The target is a toxin from Gammaproteobacteria.

Target sequence: MSDEVIKFLLKFKQVAASGGIDLVPRPDTIATLNYLGYTKKDLEEILMGLSVTDYCRGPLPDKGRPGELWEFGKNFDGYEVYIKLKVIEVGCSNIAKCISFHISTHPLKYPYKGSLQE

Starting binder sequence: NEISEEEANKEVIKKLEEIAKEKGIKFDGDIDIEALAKVLKEIFKEFAKKHPEYYSDDNDEYELAQGVALLIIIAKKDLKKFLKIIREILKKLQ

Predicted complex (target, then binder):
């Protein structure tokens, strides 16, 4: 399970580094970025810094659409932010998409946070 | 030149009032939380109609409700910031 998260993050970051991140401009994401004072560049730096300890849930099917959804969370200045990502194939290339980036109104669960094994 | 922040805020308020009137939503007093939430839900619904490709799973309705709740919290704490955010959302709706 955690190996699949690591593989996804490596792929996402590879695609993002070469082609950037396609930010889906939903009103909740717009509200969060403006409220926290983050630019798209700030968002991209945040997403490039995600680790397995930020993982919440996935892969999940994206009903009627290509690519699987991966959910993460991260705390920013006391705000817990819900993050939903995917990588899709378009022709011969890949696109790294950020579907959601918004302050969560409920606690998120982090299966791998603090999970160190001997 | 860009319009002033004050003029931009007045335009946003007018647009919110127009949406309310069109949808039969009545404001009571300075900030009517229930009325504002209804107007914001209509904006989110229009956004989803215009950009169906942004919305892809059953949780999208839940996320929209969370977004409305966030905007209500922002409106109560910092009206100027709220109006700036709504302006950005409305720009993307066009």
């Amino acid at each position: 399970m955690s190996d699949e998260v690591i593989k996804f993050l490596l792929k996402f970051k590879q695609v993002a580094a070469s082609g950037g991140i396609d930010l889906v401009p939903r009103p909740d994401t717009i509200a969060t970025l403006n409220y926290l004072g983050y630019t798209k560049k700030d968002l991209e730096e945040i997403l490039m810094g995600l680790s397995v300890t930020d993982y919440c849930r996935g892969p999940l099917p994206d009903k009627g659409r290509p690519g699987e959804l991966w959910e993460f969370g991260k705390n920013f200045d006391g705000y817990e932010v819900y993050i939903k990502l995917k990588v899709i194939e378009v022709g011969c290339s890949n696109i790294a998409k950020c579907i959601s980036f918004h302050i969560s109104t409920h606690p998120l669960k982090y299966p791998y946070k603090g999970s160190l094994q001997e | 030149n860009e319009i002033s922040e004050e003029e931009a805020n007045k335009e946003v308020i007018k647009k919110l009032e127009e949406i309310a009137k069109e949808k039969g939503i009545k404001f009571d007093g300075d900030i009517d939380i229930e009325a504002l939430a209804k107007v914001l839900k209509e904006i989110f619904k229009e956004f989803a109609k215009k950009h169906p490709e942004y919305y892809s799973d059953d949780n999208d309705e839940y996320e929209l409700a969370q977004g409305v709740a966030l905007l209500i919290i922002i409106a109560k704490k910092d009206l100027k910031k709220f109006l700036k955010i709504i302006r950005e959302i409305l720009k993307k709706l066009q």

All structures and outcomes here are computed, not measured: each effect is judged at the interface of a predicted complex.

## Round 1: Position 53

For this binder, Glu53Tyr is predicted to hinder binding. Tyrosine keeps the loop's backbone hydrogen bond to target Arg65 and adds packing against it. Elsewhere, binder Asp57 loses its packing and Glu63 loses a hydrogen bond to target His102, which may outweigh the gain. The swap is dropped.

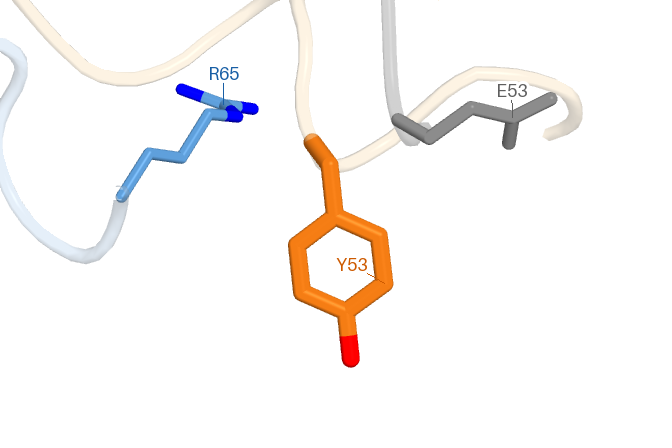
Glu53Tyr near target Arg65, with the old side chain gray, the new one orange and target residues blue. Dashes in these pictures mark polar contacts in a single prediction; only those that persist from model to model count as bonds in the text.

## Round 2: Position 44

Carrying Phe44Val, the binder is predicted to be stronger than the working design. In helix 2, phenylalanine packs against target Pro27, whereas valine only grazes it. Binder Leu70 gains contact with target Asp28, while Glu63 and Leu71 each lose a contact. Removing bulk may let the helices settle differently. The swap is kept.

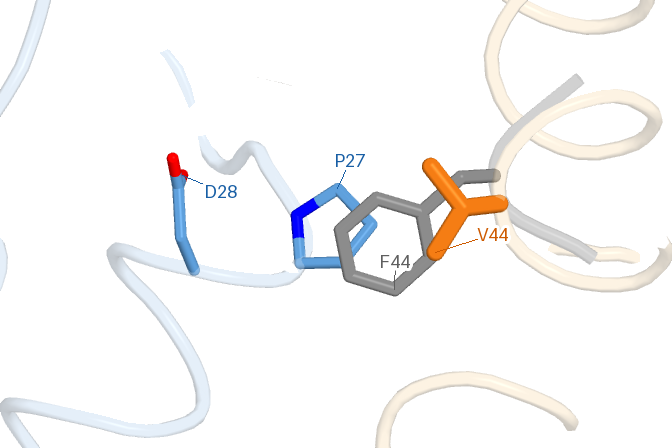
Phe44Val beside target Pro27 and Asp28.

## Round 3: Positions 3, 58, 88 and 92

Together, Ile3Leu, Asp58Pro, Glu88Ile and Lys92Met are expected to leave the binder holding the target more tightly. In helix 4, Ile88 rests against target Ile30, which glutamate only brushed, and Met92 keeps lysine's contacts with target Pro25 and Ile30. Uncharged side chains plausibly suit this nonpolar patch. Pro58 gives up contact with target Lys63, and position 3 stays off the interface. No single swap can take the credit, and all four are kept.

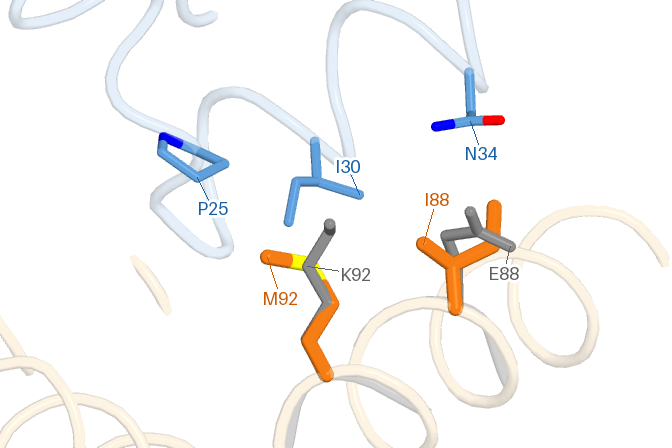
Lys92Met and Glu88Ile with target Pro25, Ile30 and Asn34.

## Round 4: Position 47

Against the working design, Phe47Trp is computed to be weaker. Phenylalanine in helix 2 contacts target Pro27. Tryptophan also reaches Pro25 and Ile30 and hydrogen-bonds to the Pro25 backbone. However, binder Ile88 loses Ile30 and Met92 loses Pro25, so the larger ring seems to compete with its neighbors. Phenylalanine stays.

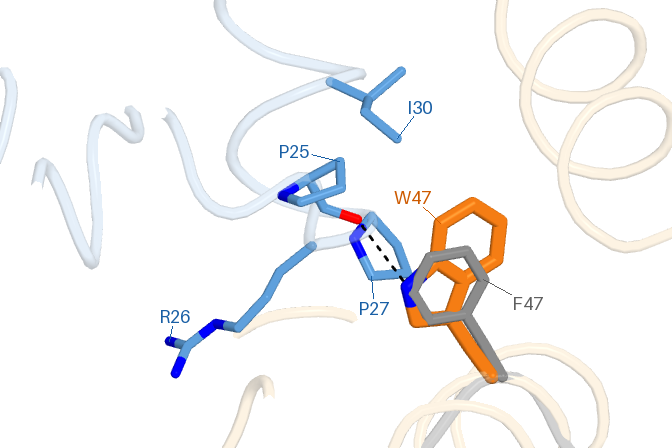
Phe47Trp with target Pro25, Arg26, Pro27 and Ile30.

## Round 5: Positions 60, 71, 89 and 92

The binder bearing Asp60Trp, Leu71Ala, Ile89Phe and Met92Gln is predicted to stick far worse than the working design. No reliable bound arrangement emerges. Beforehand, binder Asp60 and Leu71 make only marginal contacts, Ile89 lies against target Pro27, and Met92 covers Pro25 and Ile30. Added bulk and polarity could disturb that patch, but the cause cannot be isolated. All four are discarded.

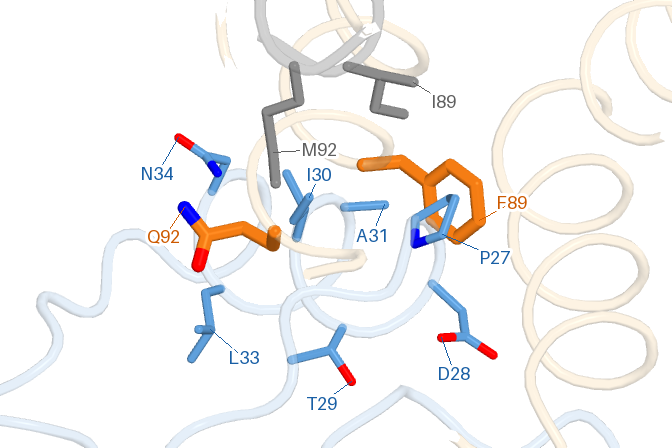
Met92Gln and Ile89Phe, laid onto the earlier design's pose, near target Pro27, Ile30 and neighboring residues.

## Round 6: Position 88

Ile88Ser hinders this binder's predicted binding. Isoleucine packs against target Ile30, while the short, polar serine hardly reaches it. With no other contact changing, lost hydrophobic packing is the likely reason. Isoleucine remains.

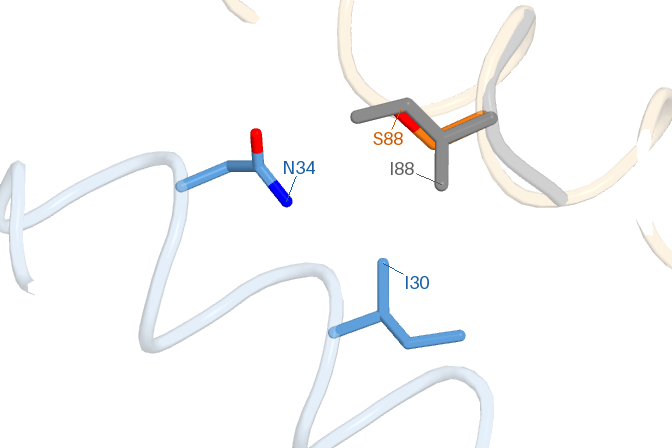
Ile88Ser beside target Ile30 and Asn34.

## Round 7: Position 70

With Leu70Val, the modelled binder is stronger than the working design. This helix 3 position keeps its contact with target Asp28 and trades Ile103 for His102. Binder Ala69 now meets target Thr105 and Ile73 takes over Ile103, although Ile88 loses its packing on Ile30. The shorter side chain probably lets helix 3 sit closer to the target. Valine is carried forward.

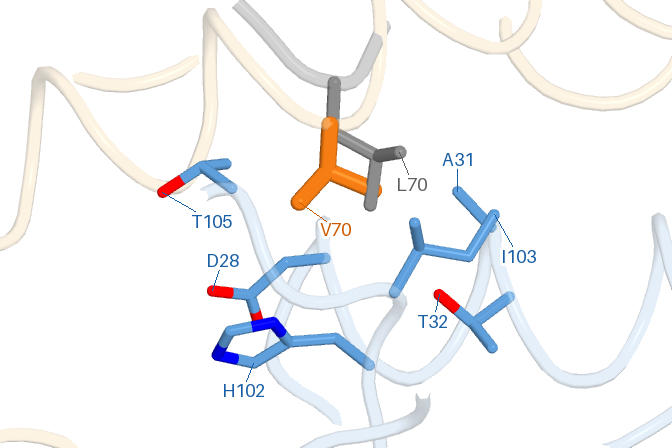
Leu70Val among target Asp28, Ala31, Thr32, His102, Ile103 and Thr105.

## Round 8: Position 47 again

Phe47Trp, now alongside Val70, is expected to leave the binder holding about as tightly. Tryptophan again adds target Pro25 and Ile30 to phenylalanine's Pro27 contact, with the same hydrogen bond, and binder Met92 again loses Pro25. This time Ile88 has no firm Ile30 contact to surrender, which may explain why the cost disappears. The swap is not adopted.

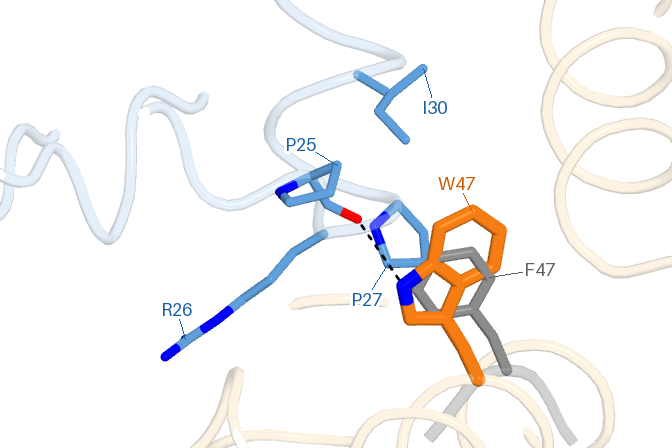
Phe47Trp near target Pro25, Arg26, Pro27 and Ile30.

## Round 9: Position 45

Lys45Glu and the working design are roughly equivalent in predicted binding. Neither side chain at this helix 2 position makes a lasting contact with the target, so the charge reversal apparently has little to act on. Lysine stays.

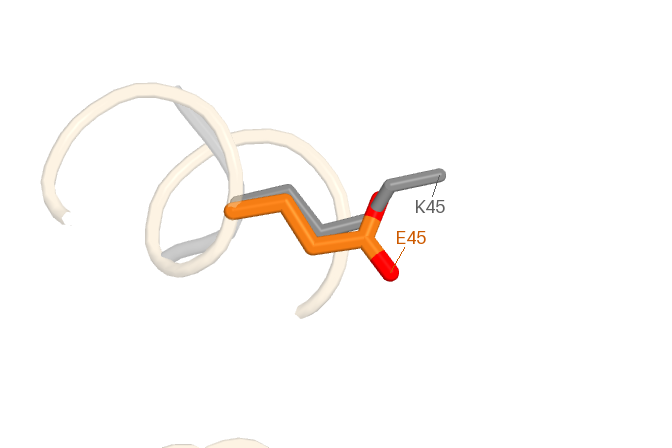
Lys45Glu, with no target residue close enough to be drawn.

## Round 10: Positions 54, 63, 74 and 85

With Tyr54Phe, Glu63Arg, Ile74Val and Ile85Glu, the binder is expected to stick far worse, and the complex cannot be modelled with confidence. In the working design, Tyr54 lies along target Val24, Pro25 and Arg26, while Ile74 and Ile85 share Ala31 and Tyr35. Glu85 would bring charge onto that largely nonpolar surface, and Arg63 could repel nearby target Arg26 and Lys84. Either may contribute. None of the four is kept.

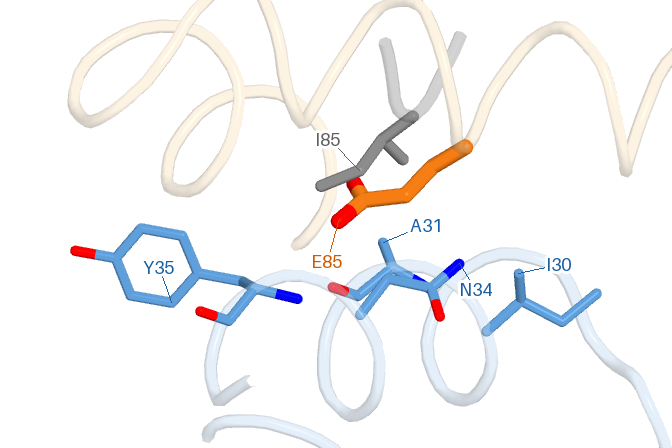
Ile85Glu near target Ile30, Ala31, Asn34 and Tyr35.

## Round 11: Position 57

For this binder, Asp57Leu is computed to be binding-neutral. The loop aspartate has no stable target contact by this stage, whereas leucine leans on target Lys63. Packing against a flexible, charged side chain may be worth little. Aspartate remains.

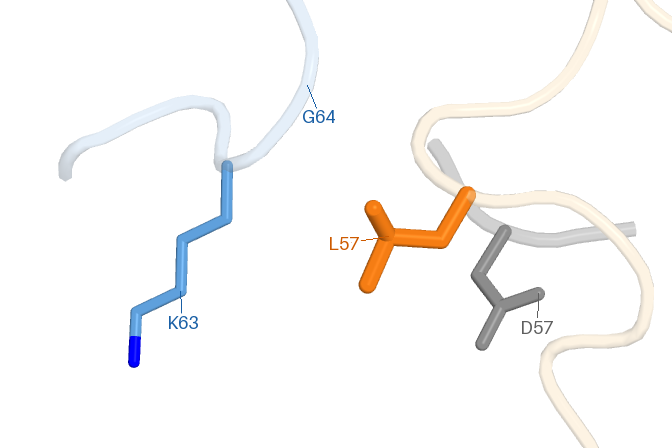
Asp57Leu beside target Lys63 and Gly64.

## Round 12: Positions 63, 69, 70 and 74

Carrying Glu63Leu, Ala69Asp, Val70Lys and Ile74Val, the binder is predicted to be far weaker than the working design. Leu63 loses glutamate's faint contacts, Asp69 loses target Thr105, and Val74 retains Tyr35 but not Ala31 or Ile103. Lys70 hydrogen-bonds to the target's Ile103 backbone, but binder Ile73 loses that residue, and Ser56 and Gln66 lose their hydrogen bonds. Helix 3 appears to fit less well overall, though no one swap can be blamed. The set is dropped.

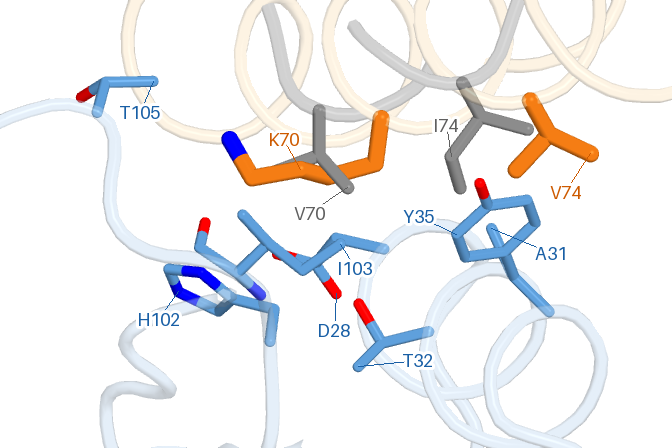
Val70Lys and Ile74Val with target Asp28, Ala31, Tyr35, Ile103 and nearby residues.

## Round 13: Position 53 again

Glu53Gln leaves the modelled binder holding the target about as tightly. Glutamate's backbone hydrogen bond to target Arg65 gives way to a glancing contact. Neither that bond nor the charge seems essential, so charge loss alone is unlikely to explain tyrosine's earlier result. Glutamate stays.

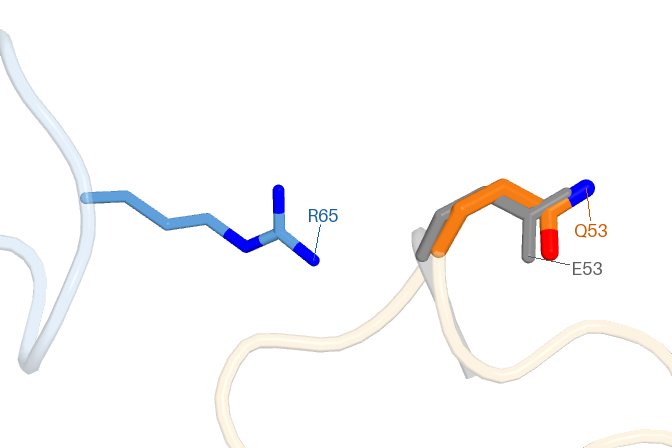
Glu53Gln beside target Arg65.

## Round 14: Positions 17, 54, 64 and 70

Compared with the working design, Glu17Lys, Tyr54Leu, Leu64Ile and Val70Leu together are computed to be far weaker. Positions 17 and 64 remain off the interface. Leu54 keeps target Val24 and Pro25 but exchanges packing on Arg26 for a backbone hydrogen bond. Leu70 returns from His102 to Ile103, and the Ala69 and Ile73 contacts gained in round 7 vanish. That reversal probably contributes, but may not explain the whole loss. All four are discarded.

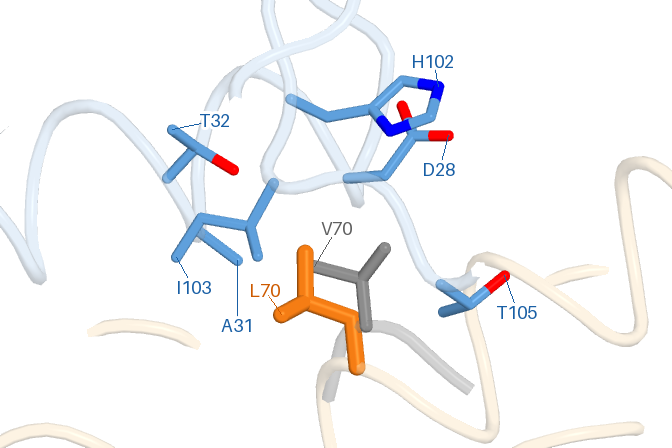
Val70Leu among target Asp28, Ala31, Thr32, His102, Ile103 and Thr105.

## Round 15: Position 74

The binder bearing Ile74Glu is predicted to stick worse than the working design. Glutamate keeps isoleucine's contacts with target Ala31, Tyr35 and Ile103 and adds hydrogen bonds to the side chain and backbone of Thr32. Stripping water from a carboxylate in this hydrophobic setting likely costs more than those bonds repay. Isoleucine remains.

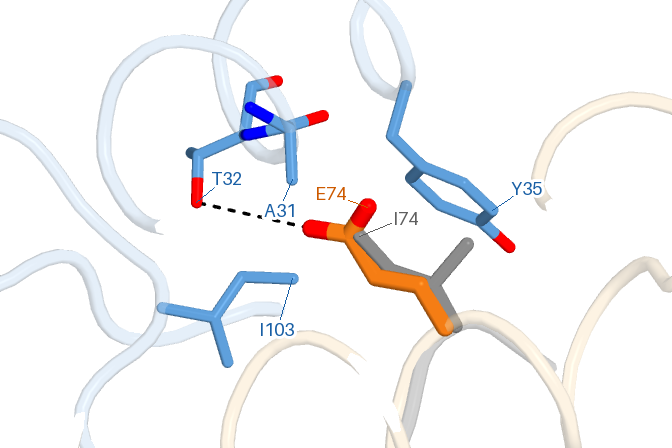
Ile74Glu with target Ala31, Thr32, Tyr35 and Ile103.

## Round 16: Position 62

Tyr62Lys is predicted to be binding-neutral. Tyrosine in helix 3 only skims target His106, and lysine makes no persistent contact. Binder Gln66 gains packing and a hydrogen bond with target His102, while Ala69 loses Thr105, changes that may cancel. Tyrosine stays.

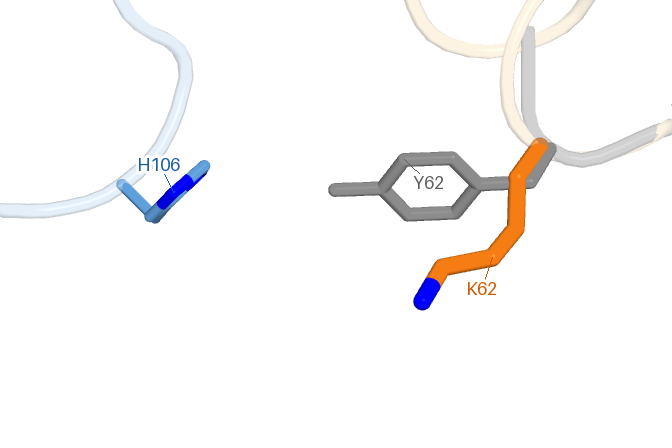
Tyr62Lys near target His106.

## Round 17: Position 88 again

Carrying Ile88Leu, the binder is expected to be much the same as the working design. Since round 7, isoleucine has only brushed target Ile30 and Asn34, and leucine brushes just Asn34. Exchanging similar side chains at the interface's edge appears to matter little. The swap is not adopted.

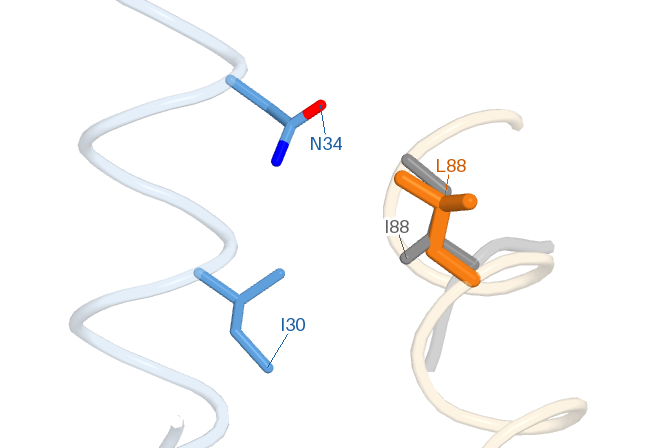
Ile88Leu beside target Ile30 and Asn34.

## What the target wants

The best design is the one from round 7, carrying Ile3Leu, Phe44Val, Asp58Pro, Leu70Val, Glu88Ile and Lys92Met. Its interface is modelled with confidence, and its predicted binding is far better than the starting binder's.

Final binder sequence: NELSEEEANKEVIKKLEEIAKEKGIKFDGDIDIEALAKVLKEIVKEFAKKHPEYYSDPNDEYELAQGVAVLIIIAKKDLKKFLKIIRIILKMLQ

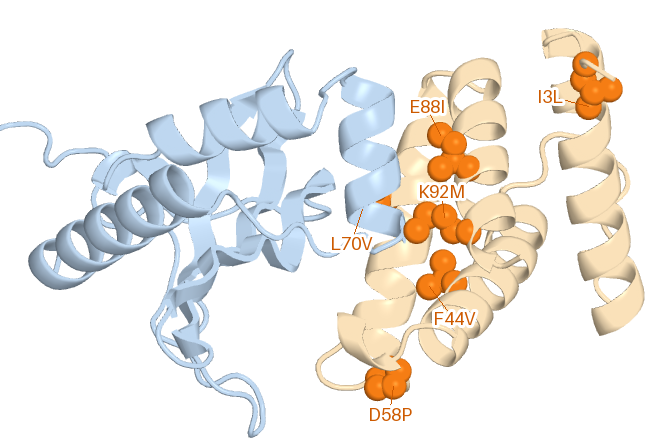
The final complex, with the target pale blue, the binder pale orange and side chains that differ from the start as orange spheres.

The predictions favor nonpolar cover for two patches. Binder Phe47, Ile89 and Met92 cover target Pro25, Pro27 and Ile30, with a hydrophobic residue at 88 on the rim. Binder Ile73, Ile74 and Ile85 cover target Ala31, Tyr35 and Ile103, flanked by Lys77 and Lys81 against Tyr35. Binder Tyr54 and Tyr55 lie against target Arg26, while Ser56 and Gln66 supply hydrogen bonds to target Asp62 and Thr105.

The predictions also favor modest size: valine over phenylalanine at binder position 44, and valine over leucine at 70, which accompanies packing by Ala69 and Ile73. Positions 45, 57 and 62 tolerate the swaps tried. They argue against glutamate at 74, serine where 88 reaches target Ile30, and tyrosine at 53, and show no benefit from tryptophan at 47. An added contact seems worthwhile only if it neither displaces a neighbor's nor buries a charge.